The starting design is a 73-residue minibinder with two helices joined by a loop. Its target is GTP cyclohydrolase III from Sulfurisphaera tokodaii, and at the outset it cannot be placed on that protein with any confidence. All structures and effects here are predicted, and none rests on measurement.

Target sequence: MKIMQINLVDYKEWTESLGYDREWKIQNFQHGFLSRLNEIAAEINSFIITYRYDSYIMLLDGVLIGKNDYILTKIKELSPVPIDICFGYGKTLLDAERNCSINMDNILLAKDEKVLVAHFDLDGFSRKRFLFDAYLEVYKIYNKLFNYAMELGGLAYYFGGDNIGIFLGVDNINKVIELANSFPNMKVGIGIGNNPREALKNAAEALHIIRIYRDRKIEIVDSKN

Starting binder: MRLSDAGDPDDEDNFEEVLANVYEVIKRRVGDRRSPKFQELADEFQRIANRYWDGGFEEARDALEALFERVMR

The predicted pose of the binder on its target:
């Protein structure tokens, strides 16, 4: 598994420098910055993940990174602070983080792996009358999925609404199916792709098949080589 | 310099070492990693490495030789 990690240097100090009336300014920056990062990631068939908005992970399996220095120049222009980057390669996404280095060499020589995305659809599970009751259920499930993904060396990510993704290598497909079966009435679209963007697209196609045929709760769509 | 100076390019079991040595030559010859030239060469090199990892050794070897000759020109 291959990653690029992007960190905003001294971000906390920058946010504090905005004064006490800063929270709306921080929220405006963070959502705008993530929007631009999503566009940049999609251009290279990657996907961007963040939990803290001061650190970002770009998934790089099957991604051509020759334009990386050009892309980083664009990101630096958008950032109010200096950025630090590193490139990681490992058996898992977490191993890739541990092996993170400032040089691209870890990525260019390393074998690309197929990307697995398990898209969990909580529809009907989190459809509550009241918005905060729905959020409570989503966060309970997200915590379980996050811990399970971490045990496998992968990452869970909240897409918004009733949608949670788990990113893993394909070696874990049987464990993902087992996890999906442990949730009664949960729909899980599993996408396998040659890059993160394709895996996500395939997961969405898998969920569409589940919704149309209504005879299954798990479907797999795998890109042919 | 020749590709065979980077290791035995016909030895599939050790081709990863040849790839690593050729990449070091690319870095030394181009210098500026921001340049369009480096970006093109890095993408081409990554495609060659992926072709090797996917079991296309002979195609990867021939492509790597062509890339190396272009870099050394």
């Amino acid at each position: 598994m291959k990653i690029m990690q992007i960190n905003l240097v001294d971000y906390k100090e920058w946010t504090e420098s905005l004064g006490y009336d800063r929270e709306w300014k921080i929220q405006n920056f963070q959502h705008g910055f993530l929007s631009r990062l999503n566009e940049i990631a999609a251009e290279i068939n990657s996907f961007i993940i963040t939990y803290r908005y001061d650190s970002y992970i770009m998934l790089l399996d099957g991604v051509l990174i020759g334009k990386n220095d050009y892309i980083l120049t664009k990101i630096k222009e958008l950032s109010p602070v200096p950025i630090d980057i590193c490139f990681g390669y490992g058996k898992t996404l977490l191993d890739a983080e541990r092996n993170c280095s400032i040089n691209m060499d870890n990525i260019l020589l390393a074998k690309d792996e197929k990307v697995l995305v398990a898209h969990f659809d909580l529809d009907g599970f989190s459809r509550k009358r009241f918005l905060f009751d729905a959020y409570l259920e989503v966060y309970k499930i997200y915590n379980k999925l996050f811990n399970y993904a971490m045990e496998l060396g992968g990452l869970a990510y909240y897409f918004g609404g009733d949608n949670i993704g788990i990113f893993l290598g394909v070696d874990n497909i049987n464990k993902v199916i087992e996890l999906a079966n442990s949730f009664p009435n949960m729909k899980v679209g599993i996408g396998i792709g040659n890059n993160p963007r394709e895996a996500l697209k395939n997961a969405a196609e898998a969920l569409h098949i589940i919704r149309i045929y209504r005879d299954r709760k798990i479907e797999i769509v795998d890109s042919k080589n | 310099m020749r590709l065979s100076d980077a290791g035995d390019p016909d030895d599939e079991d050790n081709f990863e070492e040849v790839l690593a040595n050729v990449y070091e030559v690319i870095k030394r010859r181009v210098g500026d990693r921001r340049s369009p030239k480096f970006q093109e060469l890095a993408d081409e090199f990554q495609r060659i490495a992926n072709r090797y990892w996917d079991g296309g050794f002979e195609e990867a070897r021939d492509a790597l030789e062509a890339l190396f000759e272009r870099v050394m020109r």

Each mutant is built on the best design so far, called the reference, and compared with it. Replacements are always in the binder.

With K27N+F38Y in place, predicted binding stays about level. Position 27 lies in helix 1 and position 38 in helix 2, but neither design docks reliably, so there are no contacts to interpret. The starting design remains the reference.

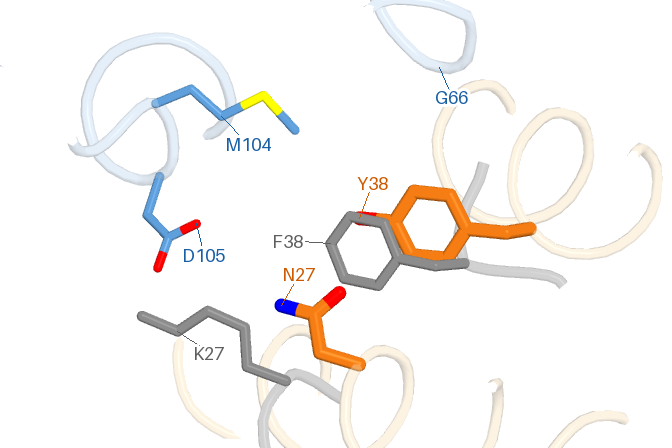
K27N+F38Y, with old side chains in gray, new ones in orange, and target G66, M104 and D105 in blue. Throughout, dashed lines are the polar contacts of just the one model drawn; only those that persist from model to model count as bonds in the text.

Once W53H is made, the modelled interaction is slightly strengthened. The binder now takes a definite position, with H53 in helix 2 hydrogen-bonding to the backbone of target L109 and resting against target A110 and K111. A single polar ring may fit here more easily than the bulky indole. W53H is carried forward.

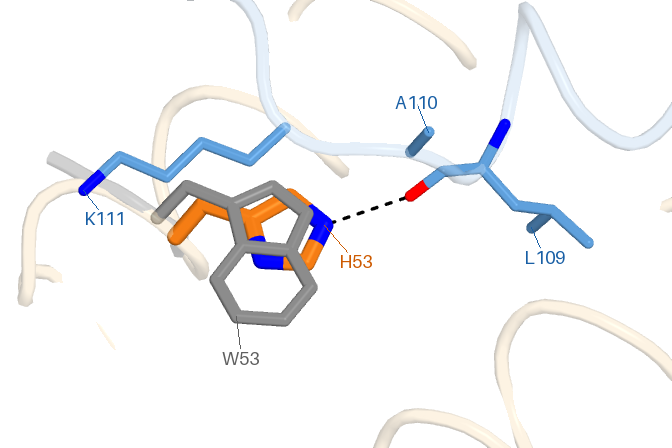
W53H beside target L109, A110 and K111.

With N50Q in place, the binder is predicted to outperform the reference. In helix 2, N50 hydrogen-bonds to target D112, whereas Q50 bonds to the backbone of target A110 and D112 and lies against K111 and D112. The extra methylene probably lets the amide reach the main chain of this target loop. N50Q is kept.

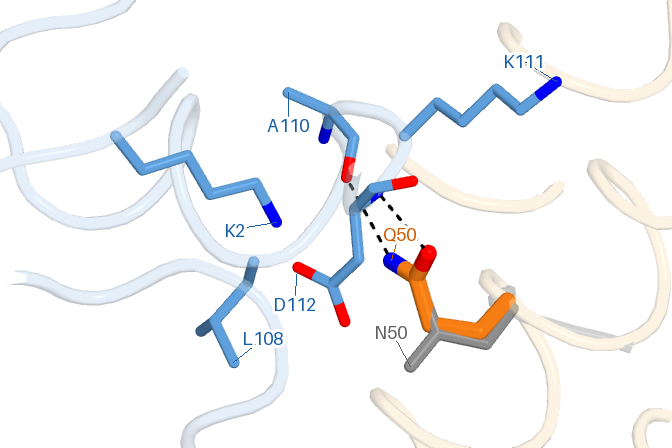
N50Q with target A110, K111 and D112.

Applied to the reference, R33P+R34L is roughly neutral for predicted binding. Both loop positions still touch target D69, and position 34 still touches target Y70. The salt bridges from binder R33 to target D69 and D105 disappear, as does the one from binder K27 to D105, while binder H53 gains a backbone bond to target K111. Either those charge pairs matter little or the gains offset them. The reference is unchanged.

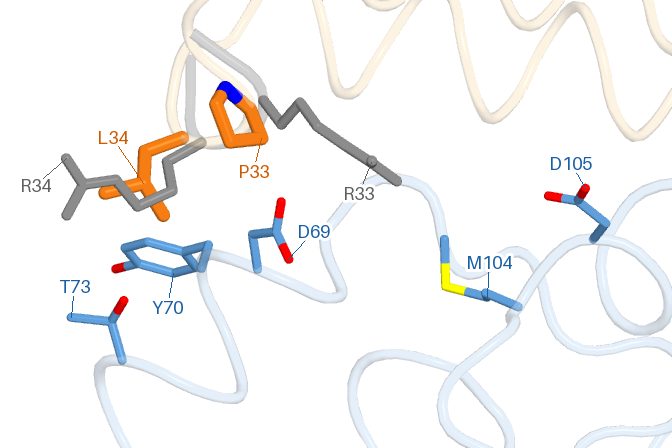
R33P+R34L with target D69, Y70 and D105.

With Q46L in place, predicted binding falls sharply. Q46, in helix 2, hydrogen-bonds to the backbone of target V63 and I65 while nestling against target L64 and L108. Leucine's side chain cannot form such bonds, and the mutant no longer docks convincingly. The amide appears to anchor the helix, and Q46 stays.

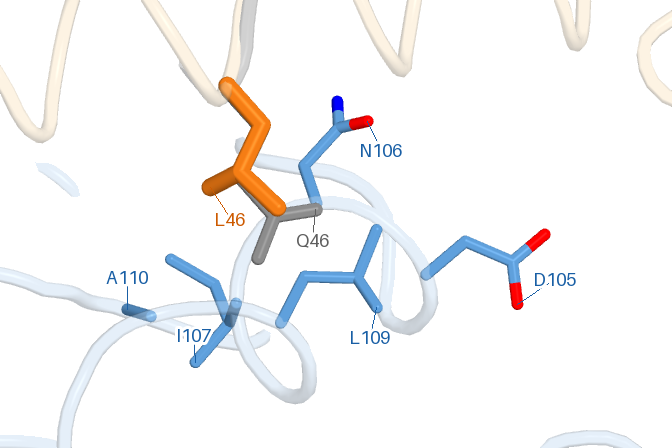
Q46L, with the old binder laid onto the new pose, and target D105, I107 and L109.

Once Q50G is made, the computed interaction is undermined. The bonds to target A110 and D112 vanish, and glycine makes no lasting contact in their place. This supports the idea that position 50 needs reach, although glycine may also loosen the helix. The mutant is dropped.

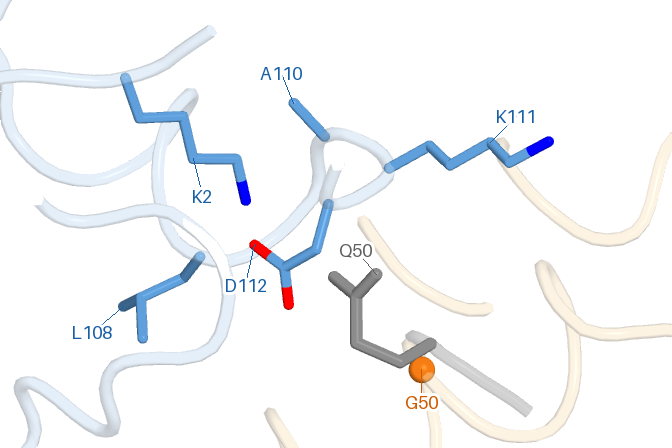
Q50G with target A110, K111 and D112.

With R34G+K37E+Q50R in place, the binder is expected to underperform the reference by a wide margin. R50 forms a salt bridge with target D112 and bonds to the backbone of target V63, but gives up glutamine's backbone bonds. G34 exchanges packing against target D69 and Y70 for a hydrogen bond from its own backbone to D69. Position 37, in helix 2, has no stable contact either way. The losses at 34 and 50 are both plausible causes, and none of the three replacements is kept.

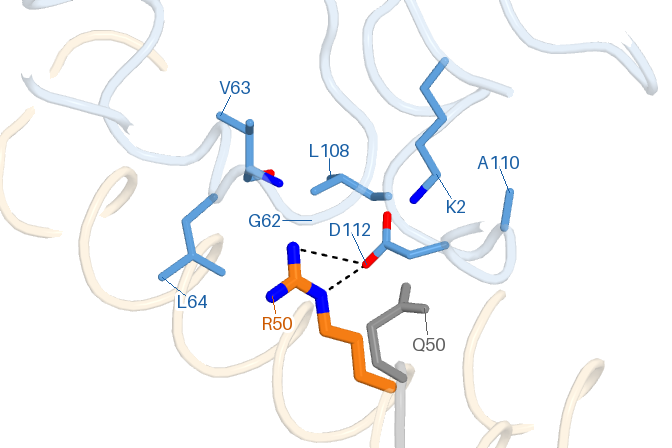
Q50R with target G62, V63 and D112.

Applied to the reference, Y23L+R34L+F38Y favors binding in the model. In helix 1, L23 retains tyrosine's contacts with target D105 and L108 and adds L109, a reasonable match of leucine to a leucine patch. L34 covers target D69 and Y70 as arginine does, and position 38 only grazes target G66 with either ring. Elsewhere, binder H53 gains a backbone bond to target K111, and binder R33 loses its salt bridges. No single replacement can be credited, and all three are carried forward.

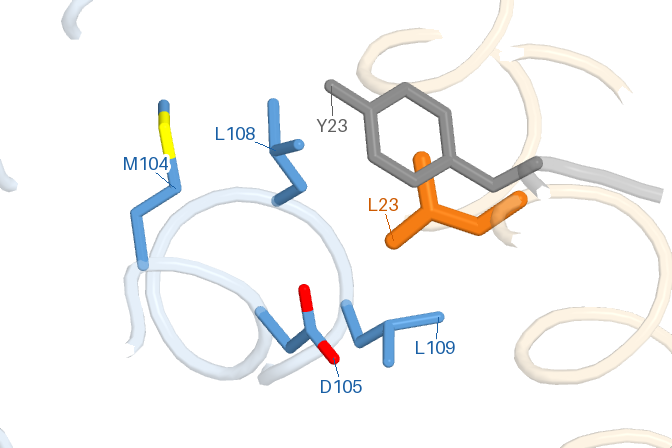
Y23L with target D105, L108 and L109.

With R33P+F45L in place, computed binding holds about steady. P33 still meets target D69. In helix 2, F45 spans target L108 and L109, while the smaller L45 reaches only L109. Binder L19 takes over from L23 in touching that leucine, so the patch seems able to repack. The reference stands.

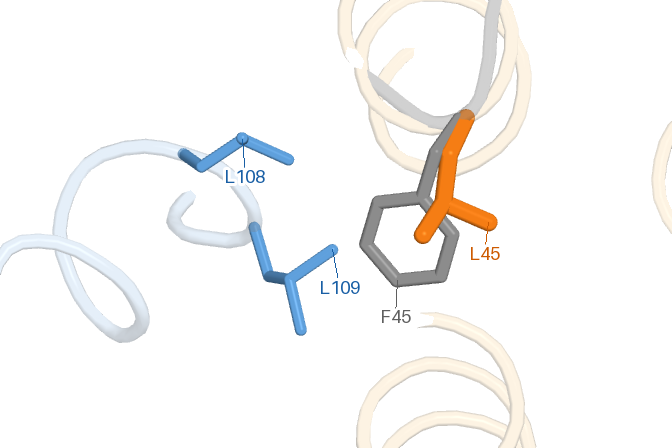
F45L with target L108 and L109.

Once A49Y is made, the predicted interaction is weakened. A49, in helix 2, only brushes target L108 and L109. Tyrosine presses against target L109 and A110 and bonds to the L109 backbone, but binder H53 loses its bonds to target L109 and K111. The large ring probably competes with its neighbor one helical turn away, so a new contact can cost more than it brings. Alanine stays.

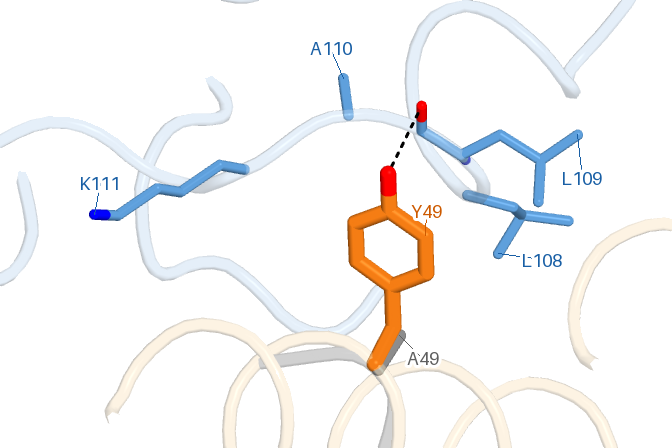
A49Y with target L109, A110 and K111.

With H53Y in place, the binder roughly matches the reference in predicted binding. Tyrosine preserves the backbone bond to target L109 and the packing against A110 and K111, though not the bond to K111. Binder R33 also regains its salt bridge to target D69. Either polar ring seems to serve, and H53 is retained.

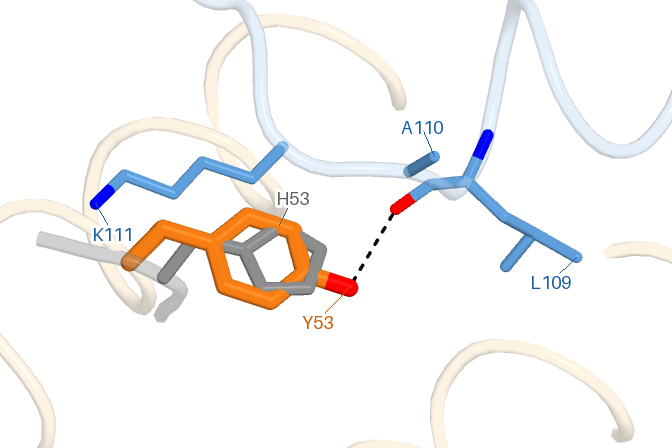
H53Y with target L109, A110 and K111.

Applied to the reference, G31P+Q39A is predicted to favor binding. Loop position 31 makes no persistent target contact before or after, and A39 in helix 2 sits against target G66 and K67 just as glutamine does. The contacts do not explain the gain. Proline may stiffen the loop, or alanine may stabilize the helix. Both replacements join the reference.

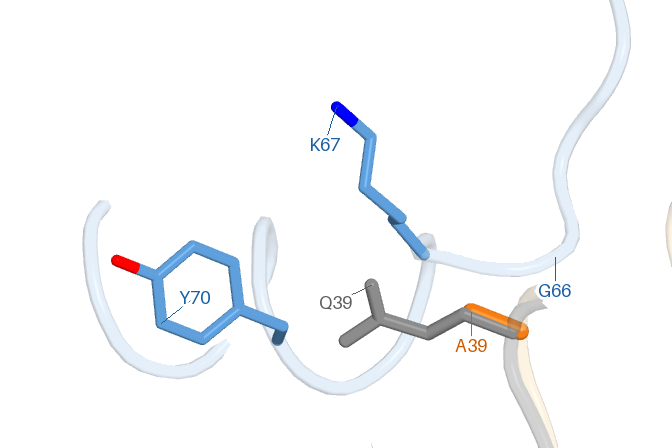
Q39A with target G66, K67 and Y70.

With R33P alone in place, modelled binding falls. Proline still touches target D69, but binder D43 loses contact with target L64, and binder H53 with target A110. The earlier, neutral mutants containing R33P have glycine at 31, so a second proline near P31 may overconstrain the loop and shift helix 2. R33 is kept.

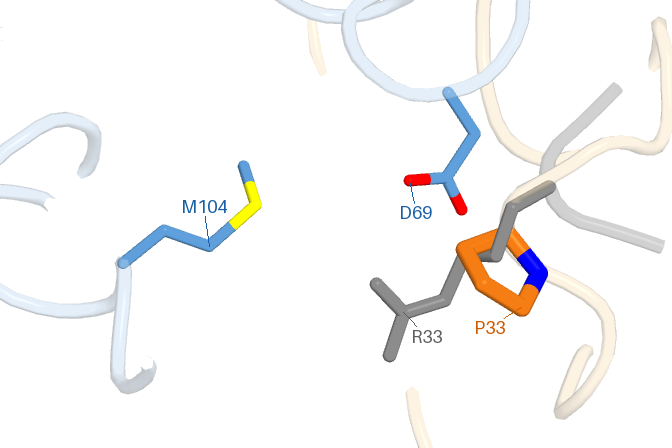
R33P with target D69 and M104.

Once F45Y+R47Y+Q50S is made, the computed interaction is severely undermined. All three positions lie in helix 2. Y45 keeps the contacts with target L108 and L109, Y47 only skims target L64 where arginine rests against it, and S50 loses hold of target A110 through D112. Serine is probably too short, in line with Q50G, but the other replacements may share the blame. The mutant is discarded.

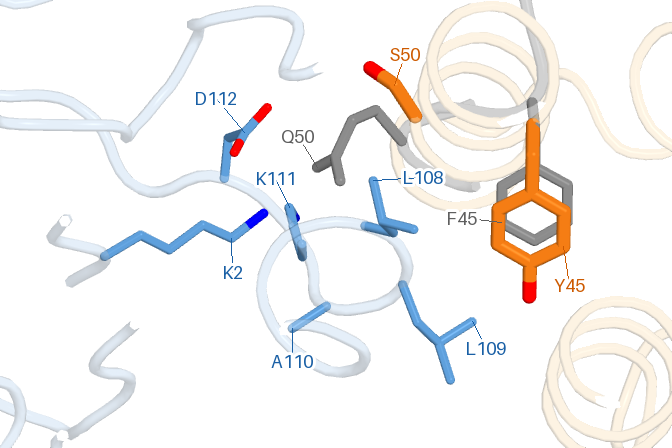
F45Y+Q50S with target L108, L109, A110 and D112.

With E17A+R33P in place, the binder is predicted to underperform the reference. Position 17, in helix 1, has no regular target partner with either side chain. P33 makes only glancing contact with target D69 and M104, and binder A39 and H53 lose target K67 and A110, respectively. The result resembles R33P alone, suggesting that E17A offers no rescue. Neither is adopted.

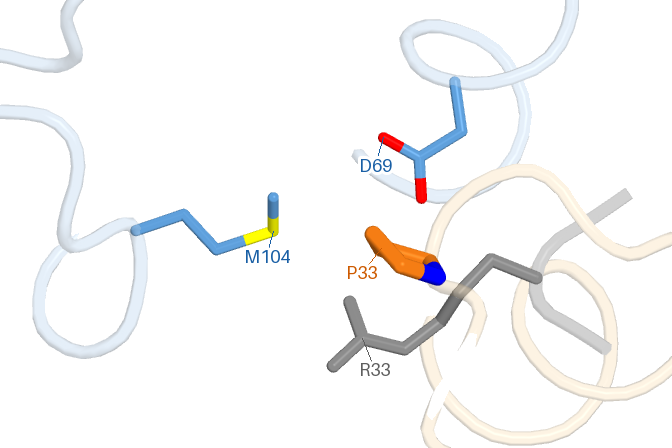
R33P in this mutant, with target D69 and M104.

The best design overall carries Y23L+G31P+R34L+F38Y+Q39A+N50Q+W53H. It is predicted to bind far better than the start, with moderate confidence in its interface.

Final binder: MRLSDAGDPDDEDNFEEVLANVLEVIKRRVPDRLSPKYAELADEFQRIAQRYHDGGFEEARDALEALFERVMR

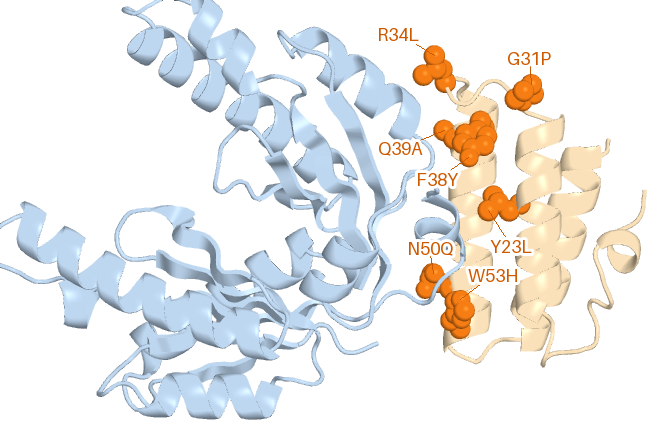
The final complex, with the target in pale blue, the binder in pale orange, and side chains that differ from the start as orange spheres.

For this target, the predictions favor a helix whose side chains hydrogen-bond to exposed backbone. That means glutamine at binder position 46 for target V63 and I65, glutamine at 50 for target A110 and D112, and histidine or tyrosine at 53 for target L109. Alongside these, hydrophobic side chains at binder positions 23 and 45 cover target L108 and L109. Binder P31 and A39 are favored as a pair, while the loop's salt bridges appear dispensable.

The predictions argue against trading the binder's amide at 46 for leucine, crowding position 49 with a large ring, or putting proline at 33 when 31 already has one. At position 50 they disfavor glycine, and also the combinations containing serine or arginine, which suggests that the right reach to the target's backbone matters more there than a complementary charge.